The target is a four-helix bundle protein from Bacteroidota, and the sequence used here may be a single domain of it. Its binding site combines helical surface with loops and residues near both ends of the chain, mixing hydrophobic side chains with polar and charged ones.

Target sequence: MQNFKELHIWQESMELVKEIYIITSAYPEAEKFGLVQQMRRAAVSIPSNIAEGAGRNSLLEFKRFLTISISSSNELETQLGISEMMDFIEEDVSKELQHKINILRKRVYSFIKAIDHSTNTISKT

The binder is a nanobody, starting from this sequence: QVQLQESGGGLVQAGGSLRLSCAVSGITVSTSAMYWYRQAPGKQRELVAIILLEGFTGYADSAKGRFTISRDNTKNTVYLQMDNLKPEDTAVYYCNAFRSDVYYWGQGTQVTVSS

Predicted complex (target, then binder):
């Protein structure tokens, strides 16, 4: 069993969750059960699925959960874009967080590429 | 120039153990995904074990609980510890690396398990 807490992708996604909670605490009260709730749910989903995938005994299952984490990161990025359009956050804060999401996504893709290589190489002797 | 050189293969009795080594030059194992594959006569090459970036490991079903992949970053070497060997483990074992979208292969080492 892998210790998911040692994975940088998990550690970085946990820090991202913290940042999302901080910035969304300043959103308008009207968004408490709207955008705030949705963004926090999407943010939490990223490290949660990394941890679940790391706990599986299958590379295919690990890839499946990593893919869900990527999907959640796309949702969160969209919600950050909406937040910027509505002036809930400043442009430079939004760009910094989107950059962190992009770095995290690239690292998760590196795991997926390595797993995909093992599958594709089997068909090429 | 990147080179992967396998060693440690040989003839072993069923139930025995072997430790394969893959000495790597030209790339750093700690920043590469590293793999062990095997190919038995008349069969397709199959994944045995993988060690990913940051040390995350994975195994094919046939290897789980018996084989262990590891690496020594100071020697730039990847290992495959094979325990409780069975005749069906007889194959040529290949070391493989993936870095920056480029794949590198070793020449293989023969493992033969007699009953």
């Amino acid at each position: 069993m892998q210790n998911f807490k040692e994975l940088h992708i998990w550690q970085e996604s946990m820090e991202l969750v913290k940042e999302i909670y901080i910035i969304t605490s300043a959103y308008p009260e009207a968004e408490k059960f709207g955008l705030v709730q949705q963004m926090r749910r999407a943010a939490v989903s990223i490290p949660s699925n990394i941890a679940e995938g790391a706990g599986r005994n299958s590379l295919l299952e690990f890839k499946r959960f990593l893919t869900i984490s990527i999907s959640s990161s796309n949702e969160l990025e969209t919600q950050l874009g909406i937040s910027e359009m509505m002036d809930f956050i400043e442009e430079d804060v939004s760009k910094e967080l989107q950059h962190k999401i992009n770095i995290l996504r690239k690292r998760v893709y590196s795991f997926i590429k390595a797993i995909d290589h093992s599958t594709n190489t089997i068909s090429k002797t | 120039q990147v080179q992967l050189q396998e060693s440690g293969g040989g003839l072993v009795q069923a139930g025995g153990s072997l430790r394969l080594s893959c000495a790597v030059s030209g790339i750093t194992v700690s920043t590469s995904a590293m793999y062990w594959y095997r190919q038995a006569p008349g069969k397709q090459r199959e994944l045995v074990a993988i060690i990913l970036l940051e040390g995350f490991t994975g195994y094919a079903d046939s290897a789980k609980g018996r084989f262990t992949i590891s690496r020594d970053n100071t020697k730039n070497t990847v290992y495959l510890q094979m325990d409780n060997l069975k005749p069906e483990d007889t194959a040529v074992y290949y070391c493989n690396a993936f870095r920056s979208d480029v794949y590198y292969w070793g020449q293989g080492t023969q493992v033969t398990v007699s009953s």

Residues are numbered sequentially along each chain, not by an antibody convention. All structures and binding effects described here are predicted by computer, and none is measured experimentally.

In the starting model, the binder's CDR2 loop lies against target Q2, L7, H8, A54, L59, F62 and F111. CDR1, CDR3 and part of the framework meet the target between K113 and T121. Every substitution is made in the binder and compared with the current lead, the best design so far.

The first round makes T57A in CDR2, and predicted binding is unchanged. Threonine hydrogen-bonds to target Q2 through both its backbone and its side chain, while alanine keeps only the backbone bond. The hydroxyl therefore seems to add little, and the starting design remains the lead.

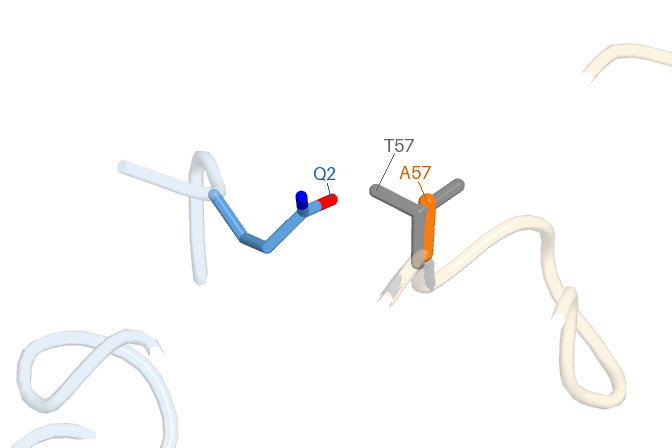
T57A beside target Q2, with the old side chain in gray, the new one in orange and target residues in blue, as in all the close-ups. Dashes in these pictures mark polar contacts in a single prediction; the text counts only contacts that most of the models share.

Round 2 tries Y103F in CDR3, which leaves the modelled interaction about as strong as before. Either ring rests against target H117, so the tyrosine hydroxyl appears dispensable. The lead stays the same.

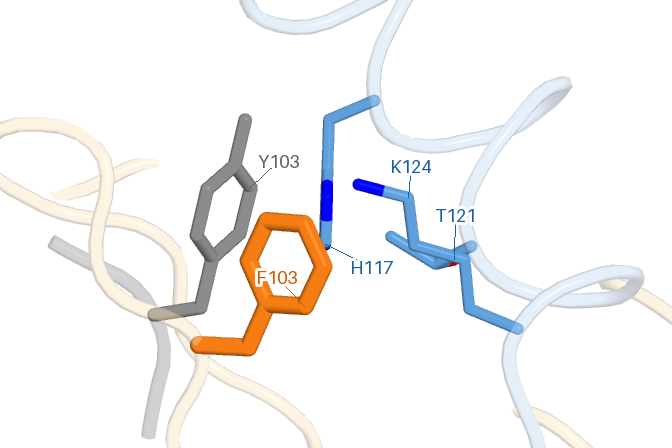
Y103F with target H117, T121 and K124.

At the same position, Y103M in round 3 is predicted to boost binding. Methionine lies against target H117 just as the rings do, so the contacts do not explain the gain, although a flexible side chain may fit more easily. This design becomes the current lead.

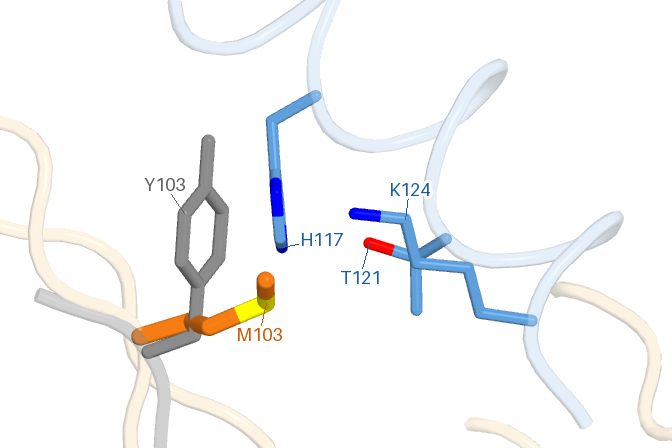
Y103M with target H117, T121 and K124.

Round 4 introduces G58F in CDR2, and the modelled interaction gets stronger. Glycine only grazes target L59, whereas phenylalanine reaches target N57, S58, L59 and F62. Binder F56 also gains contact with target L7. Covering this partly hydrophobic patch apparently outweighs two losses: binder L47 leaves target S118, and binder K64 gives up its hydrogen bond to the backbone of target N57. F58 is carried forward.

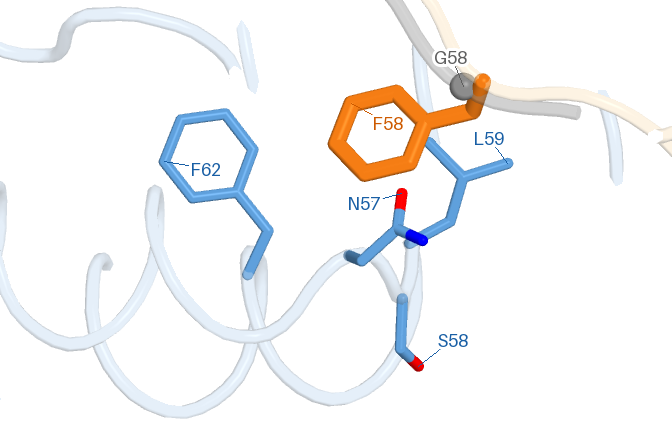
G58F with target N57, S58, L59 and F62.

Round 5 combines F56Y and T57I in CDR2, and the pair makes no appreciable difference to predicted binding. Binder F56 touches target Q2, N3, F4, L7 and A54. Tyrosine retains Q2 and A54 and trades the others for F62, while isoleucine keeps only the backbone bond to Q2. Elsewhere, binder E54 gains a hydrogen bond to the backbone of target I9, and binder L52 and F58 lose target F62. These shifts may offset one another, and neither substitution is kept.

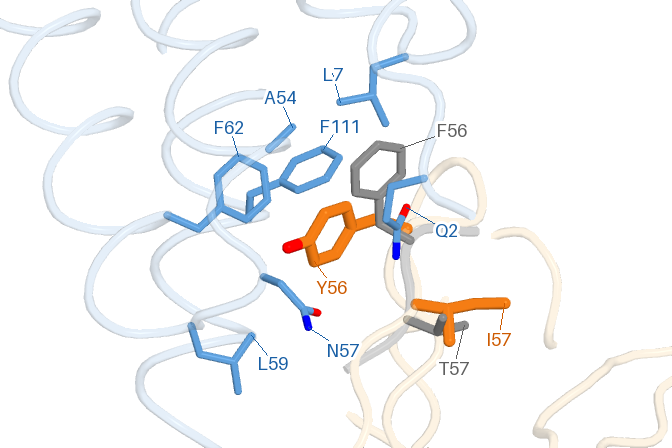
F56Y and T57I with target Q2, L7, A54, N57, L59, F62 and F111.

Y35F in CDR1, tested in round 6, is predicted to diminish binding. Tyrosine hydrogen-bonds to the backbone of target A114 and leans on H117 and S118, but phenylalanine retains only the S118 contact. Unlike the hydroxyl at binder position 103, this one has a hydrogen-bonding partner and probably helps seat the ring. Y35 stays.

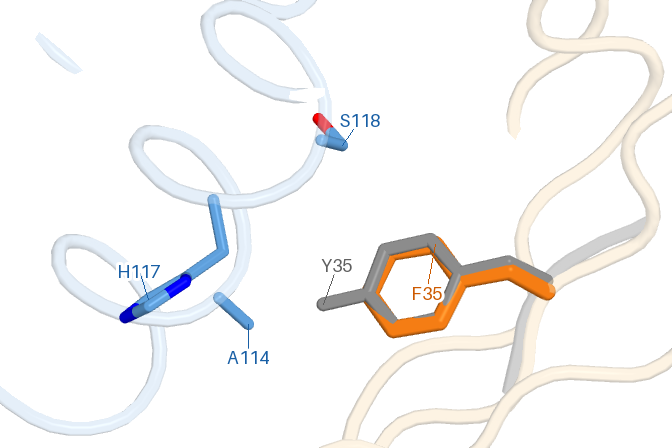
Y35F with target A114, H117 and S118.

Round 7 makes E54Y in CDR2, and predicted binding is sharply reduced. In the lead, glutamate hydrogen-bonds to the backbone of target H8 and forms a salt bridge with R107. Tyrosine still touches target H8 and F111, but loses the backbone bond and offers R107 only a neutral hydrogen bond. Binder L52 and F58 also lose target F62, and binder L53 loses S110. A bulky, uncharged ring seems to unsettle the loop, and it is not adopted.

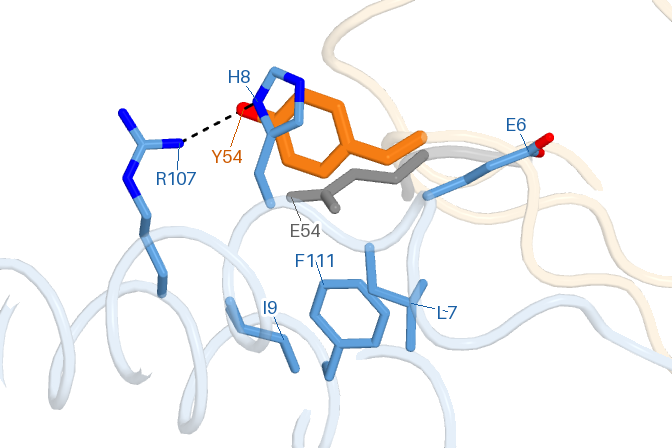
E54Y with target E6, L7, H8, I9, R107 and F111.

With F56H in round 8, the modelled interaction gets much weaker. The variant cannot be placed reliably on the target, so its contacts are unknown. Histidine is smaller and more polar than phenylalanine, and is plausibly a poor partner for the hydrophobic target residues F4, L7 and A54. The lead keeps F56.

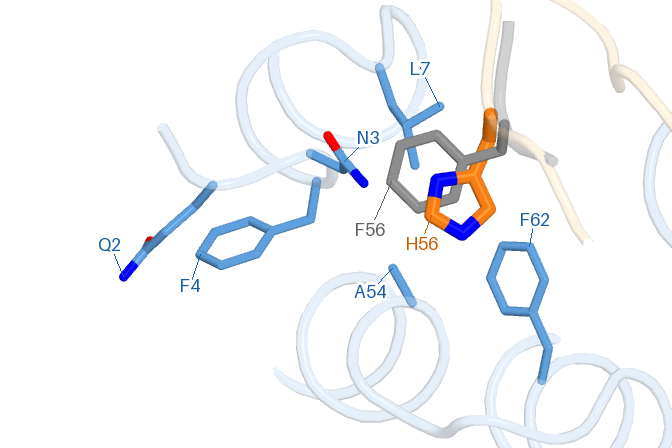
F56H with target Q2, N3, F4, L7, A54 and F62.

Round 9 pairs E54Y with F56Q, and the result is far inferior by the score. No dependable binding arrangement emerges. The pair removes both the carboxylate near target H8 and the ring against target L7 and A54. Because E54Y alone is already very costly, the effect of glutamine cannot be separated out. Both are dropped.

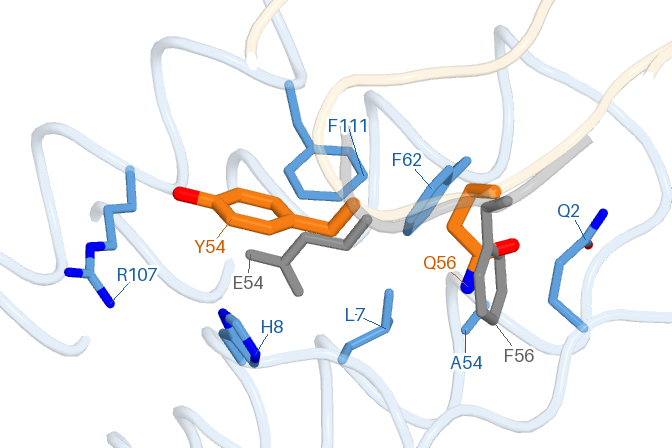
E54Y and F56Q with target Q2, L7, H8, A54, F62, R107 and F111.

In round 10, L53M in CDR2 improves predicted binding. Leucine and methionine both sit against target S110 and F111, and binder E54 loses its contact with F111. An unbranched chain may follow the helix surface better, but the contacts alone do not account for the result. M53 joins the lead.

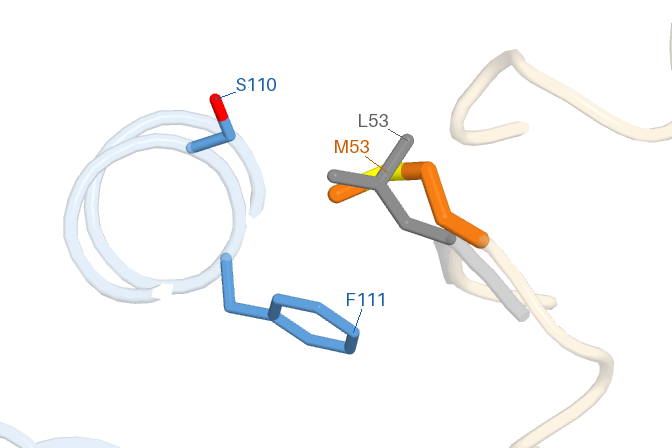
L53M with target S110 and F111.

Round 11 tests F56N, which is predicted to diminish binding greatly. The model settles on no reliable placement. A short, polar amide is unlikely to cover the surface that phenylalanine spans from target Q2 and F4 to L7 and A54, and the lead is retained.

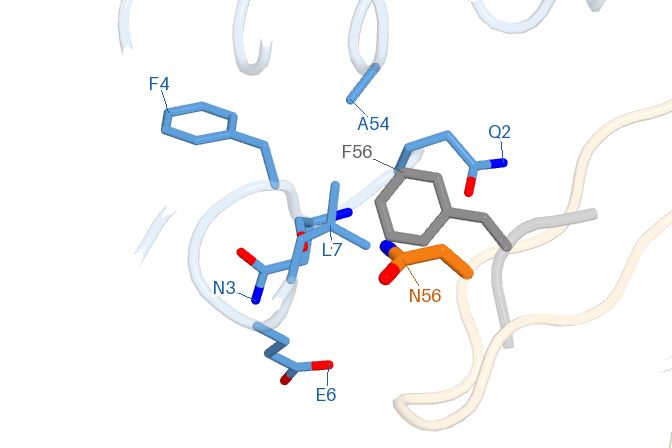
F56N with target Q2, N3, F4, E6, L7 and A54.

F56T follows in round 12, and predicted binding is again greatly reduced, with the binder's position left uncertain. Threonine has a methyl group but little of the ring's reach toward target F4, L7 and A54. Size and hydrophobic area both seem to matter here, so F56 remains.

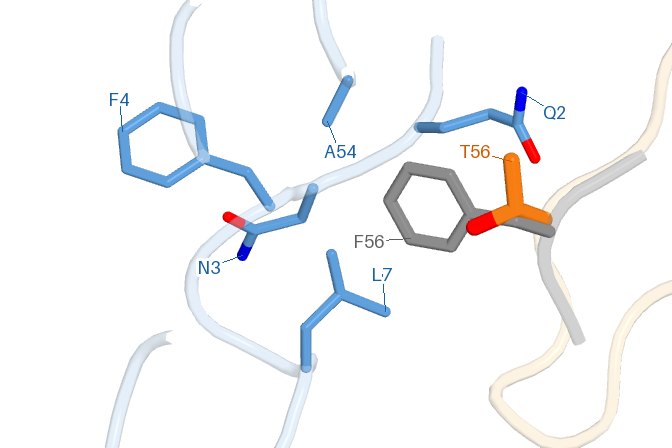
F56T laid onto the earlier design's pose, with target Q2, N3, F4, L7 and A54.

Round 13 makes E54D and G55N together in CDR2, and the design is superior by the score. Aspartate preserves the contacts glutamate has in the current lead, touching target L7 and H8 and hydrogen-bonding to both the backbone and side chain of H8. Asparagine, like glycine, only brushes target Q2. The contacts offer no clear explanation, and neither substitution can be credited alone. Both are carried forward.

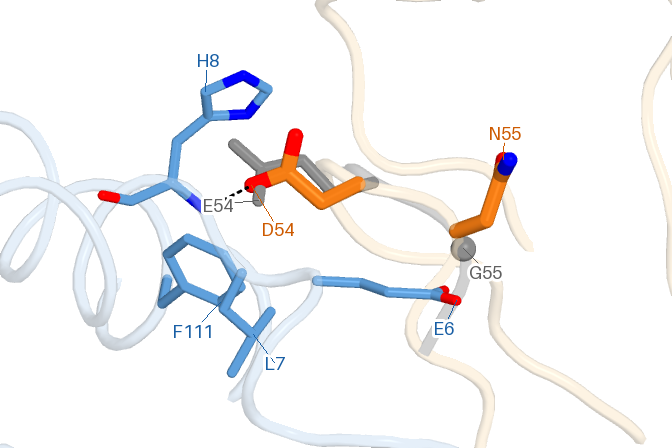
E54D and G55N with target E6, L7, H8 and F111.

Round 14 tries F58Y, and the modelled interaction becomes much weaker. Of phenylalanine's partners, target N57, S58, L59 and F62, tyrosine keeps only L59. Binder L52 loses target F62 as well. The added hydroxyl may not fit, or may be costly to bury, pushing the ring out of place. F58 stays.

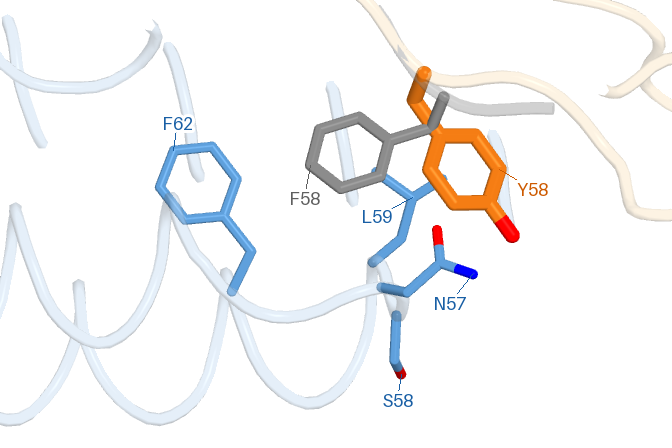
F58Y with target N57, S58, L59 and F62.

Round 15 repeats F56T, now alongside D54 and N55, and predicted binding falls steeply. In this lead, phenylalanine contacts target Q2, L7, A54 and F62, while the threonine variant again has no trustworthy placement. The new neighbours evidently cannot make up for the missing ring, and the substitution is discarded.

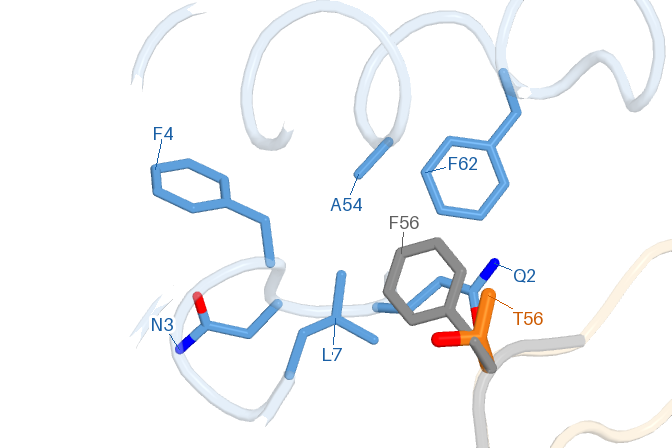
F56T laid onto the earlier design's pose, with target Q2, N3, F4, L7, A54 and F62.

N96P, at the base of CDR3 in round 16, is predicted to boost binding. Asparagine's hydrogen bond to target H117 disappears, and proline makes no consistent contact with the target. However, framework residue Y37 of the binder gains a hydrogen bond to the backbone of target S118. The benefit may be indirect, with proline restricting the backbone and adjusting how nearby residues meet the helix. This becomes the current lead.

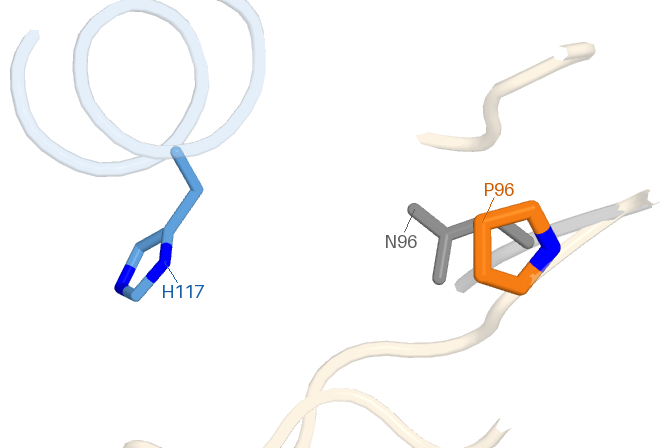
N96P with target H117.

In round 17, D54S reduces predicted binding. Serine still touches target L7 and bonds to the backbone of H8, but loses aspartate's packing against H8 and the bond to its side chain. A carboxylate seems better able to engage both parts of the histidine, and D54 is kept.

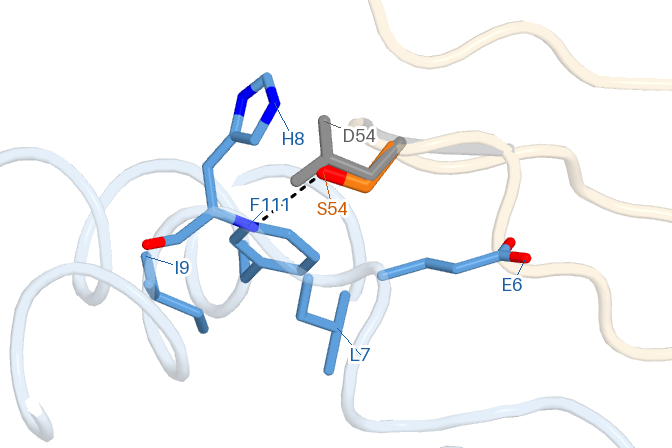
D54S with target E6, L7, H8, I9 and F111.

Round 18 makes F58L, which is inferior by the score. Leucine keeps target N57 and L59 but misses S58 and F62. Binder F56 gains target F62 while losing N3 and F4, and binder Y37 picks up target T121. Hydrophobicity alone appears insufficient without the broad, flat ring, so the lead is unchanged.

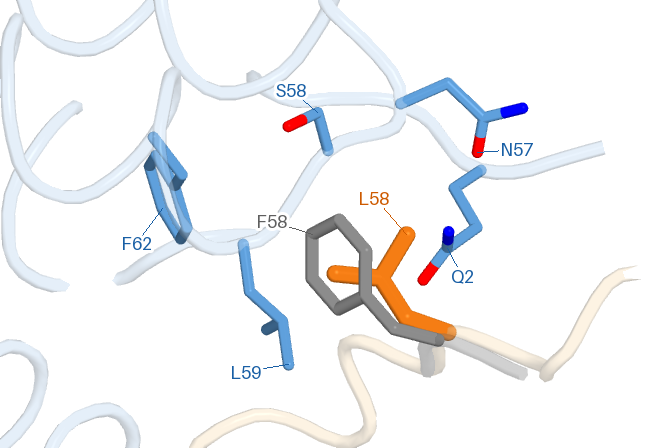
F58L with target Q2, N57, S58, L59 and F62.

Round 19 tests F98Y in CDR3, and predicted binding is essentially unchanged. Phenylalanine lies against target K113 and H117, and tyrosine against H117 alone. This position seems to tolerate a hydroxyl without benefiting from it, and F98 is retained.

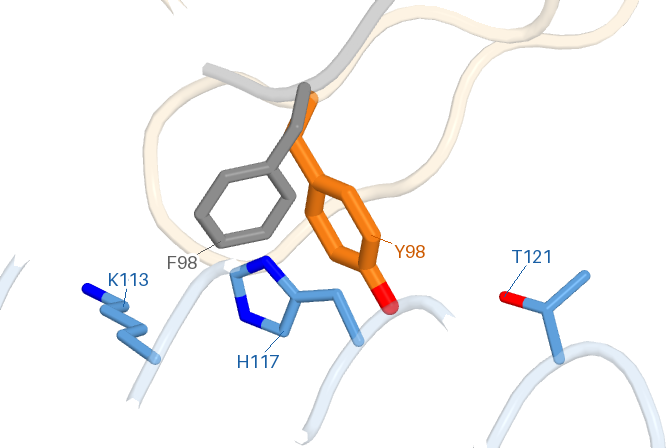
F98Y with target K113, H117 and T121.

The best design overall is the lead from round 16, carrying L53M, E54D, G55N, G58F, N96P and Y103M. Its predicted binding is greatly improved over the start, and its interface is modelled with confidence.

Final sequence: QVQLQESGGGLVQAGGSLRLSCAVSGITVSTSAMYWYRQAPGKQRELVAIILMDNFTFYADSAKGRFTISRDNTKNTVYLQMDNLKPEDTAVYYCPAFRSDVMYWGQGTQVTVSS

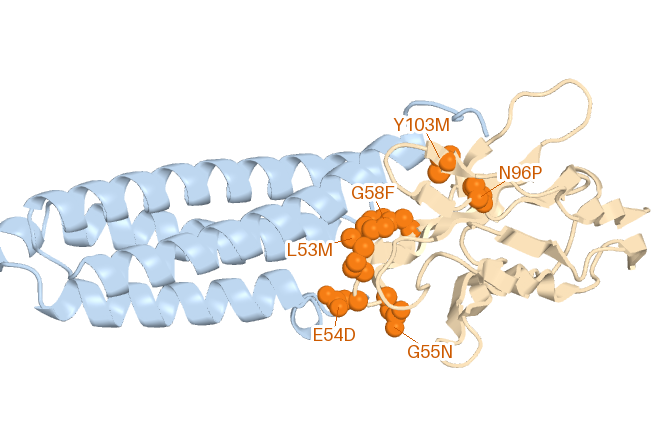
The whole final complex, with the target in pale blue, the binder in pale orange and the side chains that differ from the start as orange spheres.

Against this target, the predictions favor a binder anchored by two aromatic rings in CDR2. Position 56 needs a large ring against target Q2, N3, F4, L7 and A54. Phenylalanine serves well, tyrosine is tolerated in combination with T57I, and smaller polar residues should be avoided. Position 58 favors phenylalanine against target N57, S58, L59 and F62, with glycine and leucine less suitable and tyrosine especially costly. Nearby, the models prefer methionine to leucine at 53, against target S110 and F111. At 54 they prefer an acidic side chain that hydrogen-bonds to target H8, rather than serine or a bulky tyrosine.

Toward the target's C-terminus, the predictions favor keeping binder Y35 and its hydrogen bond to the backbone of target A114. They also favor proline at binder position 96 and methionine at 103, although neither has a steady target contact in the final model. Binder D101 forms a salt bridge with target K113 in both the starting and final models, but its contribution is untested. Binder positions 57 and 98 accept the substitutions tried with little predicted effect.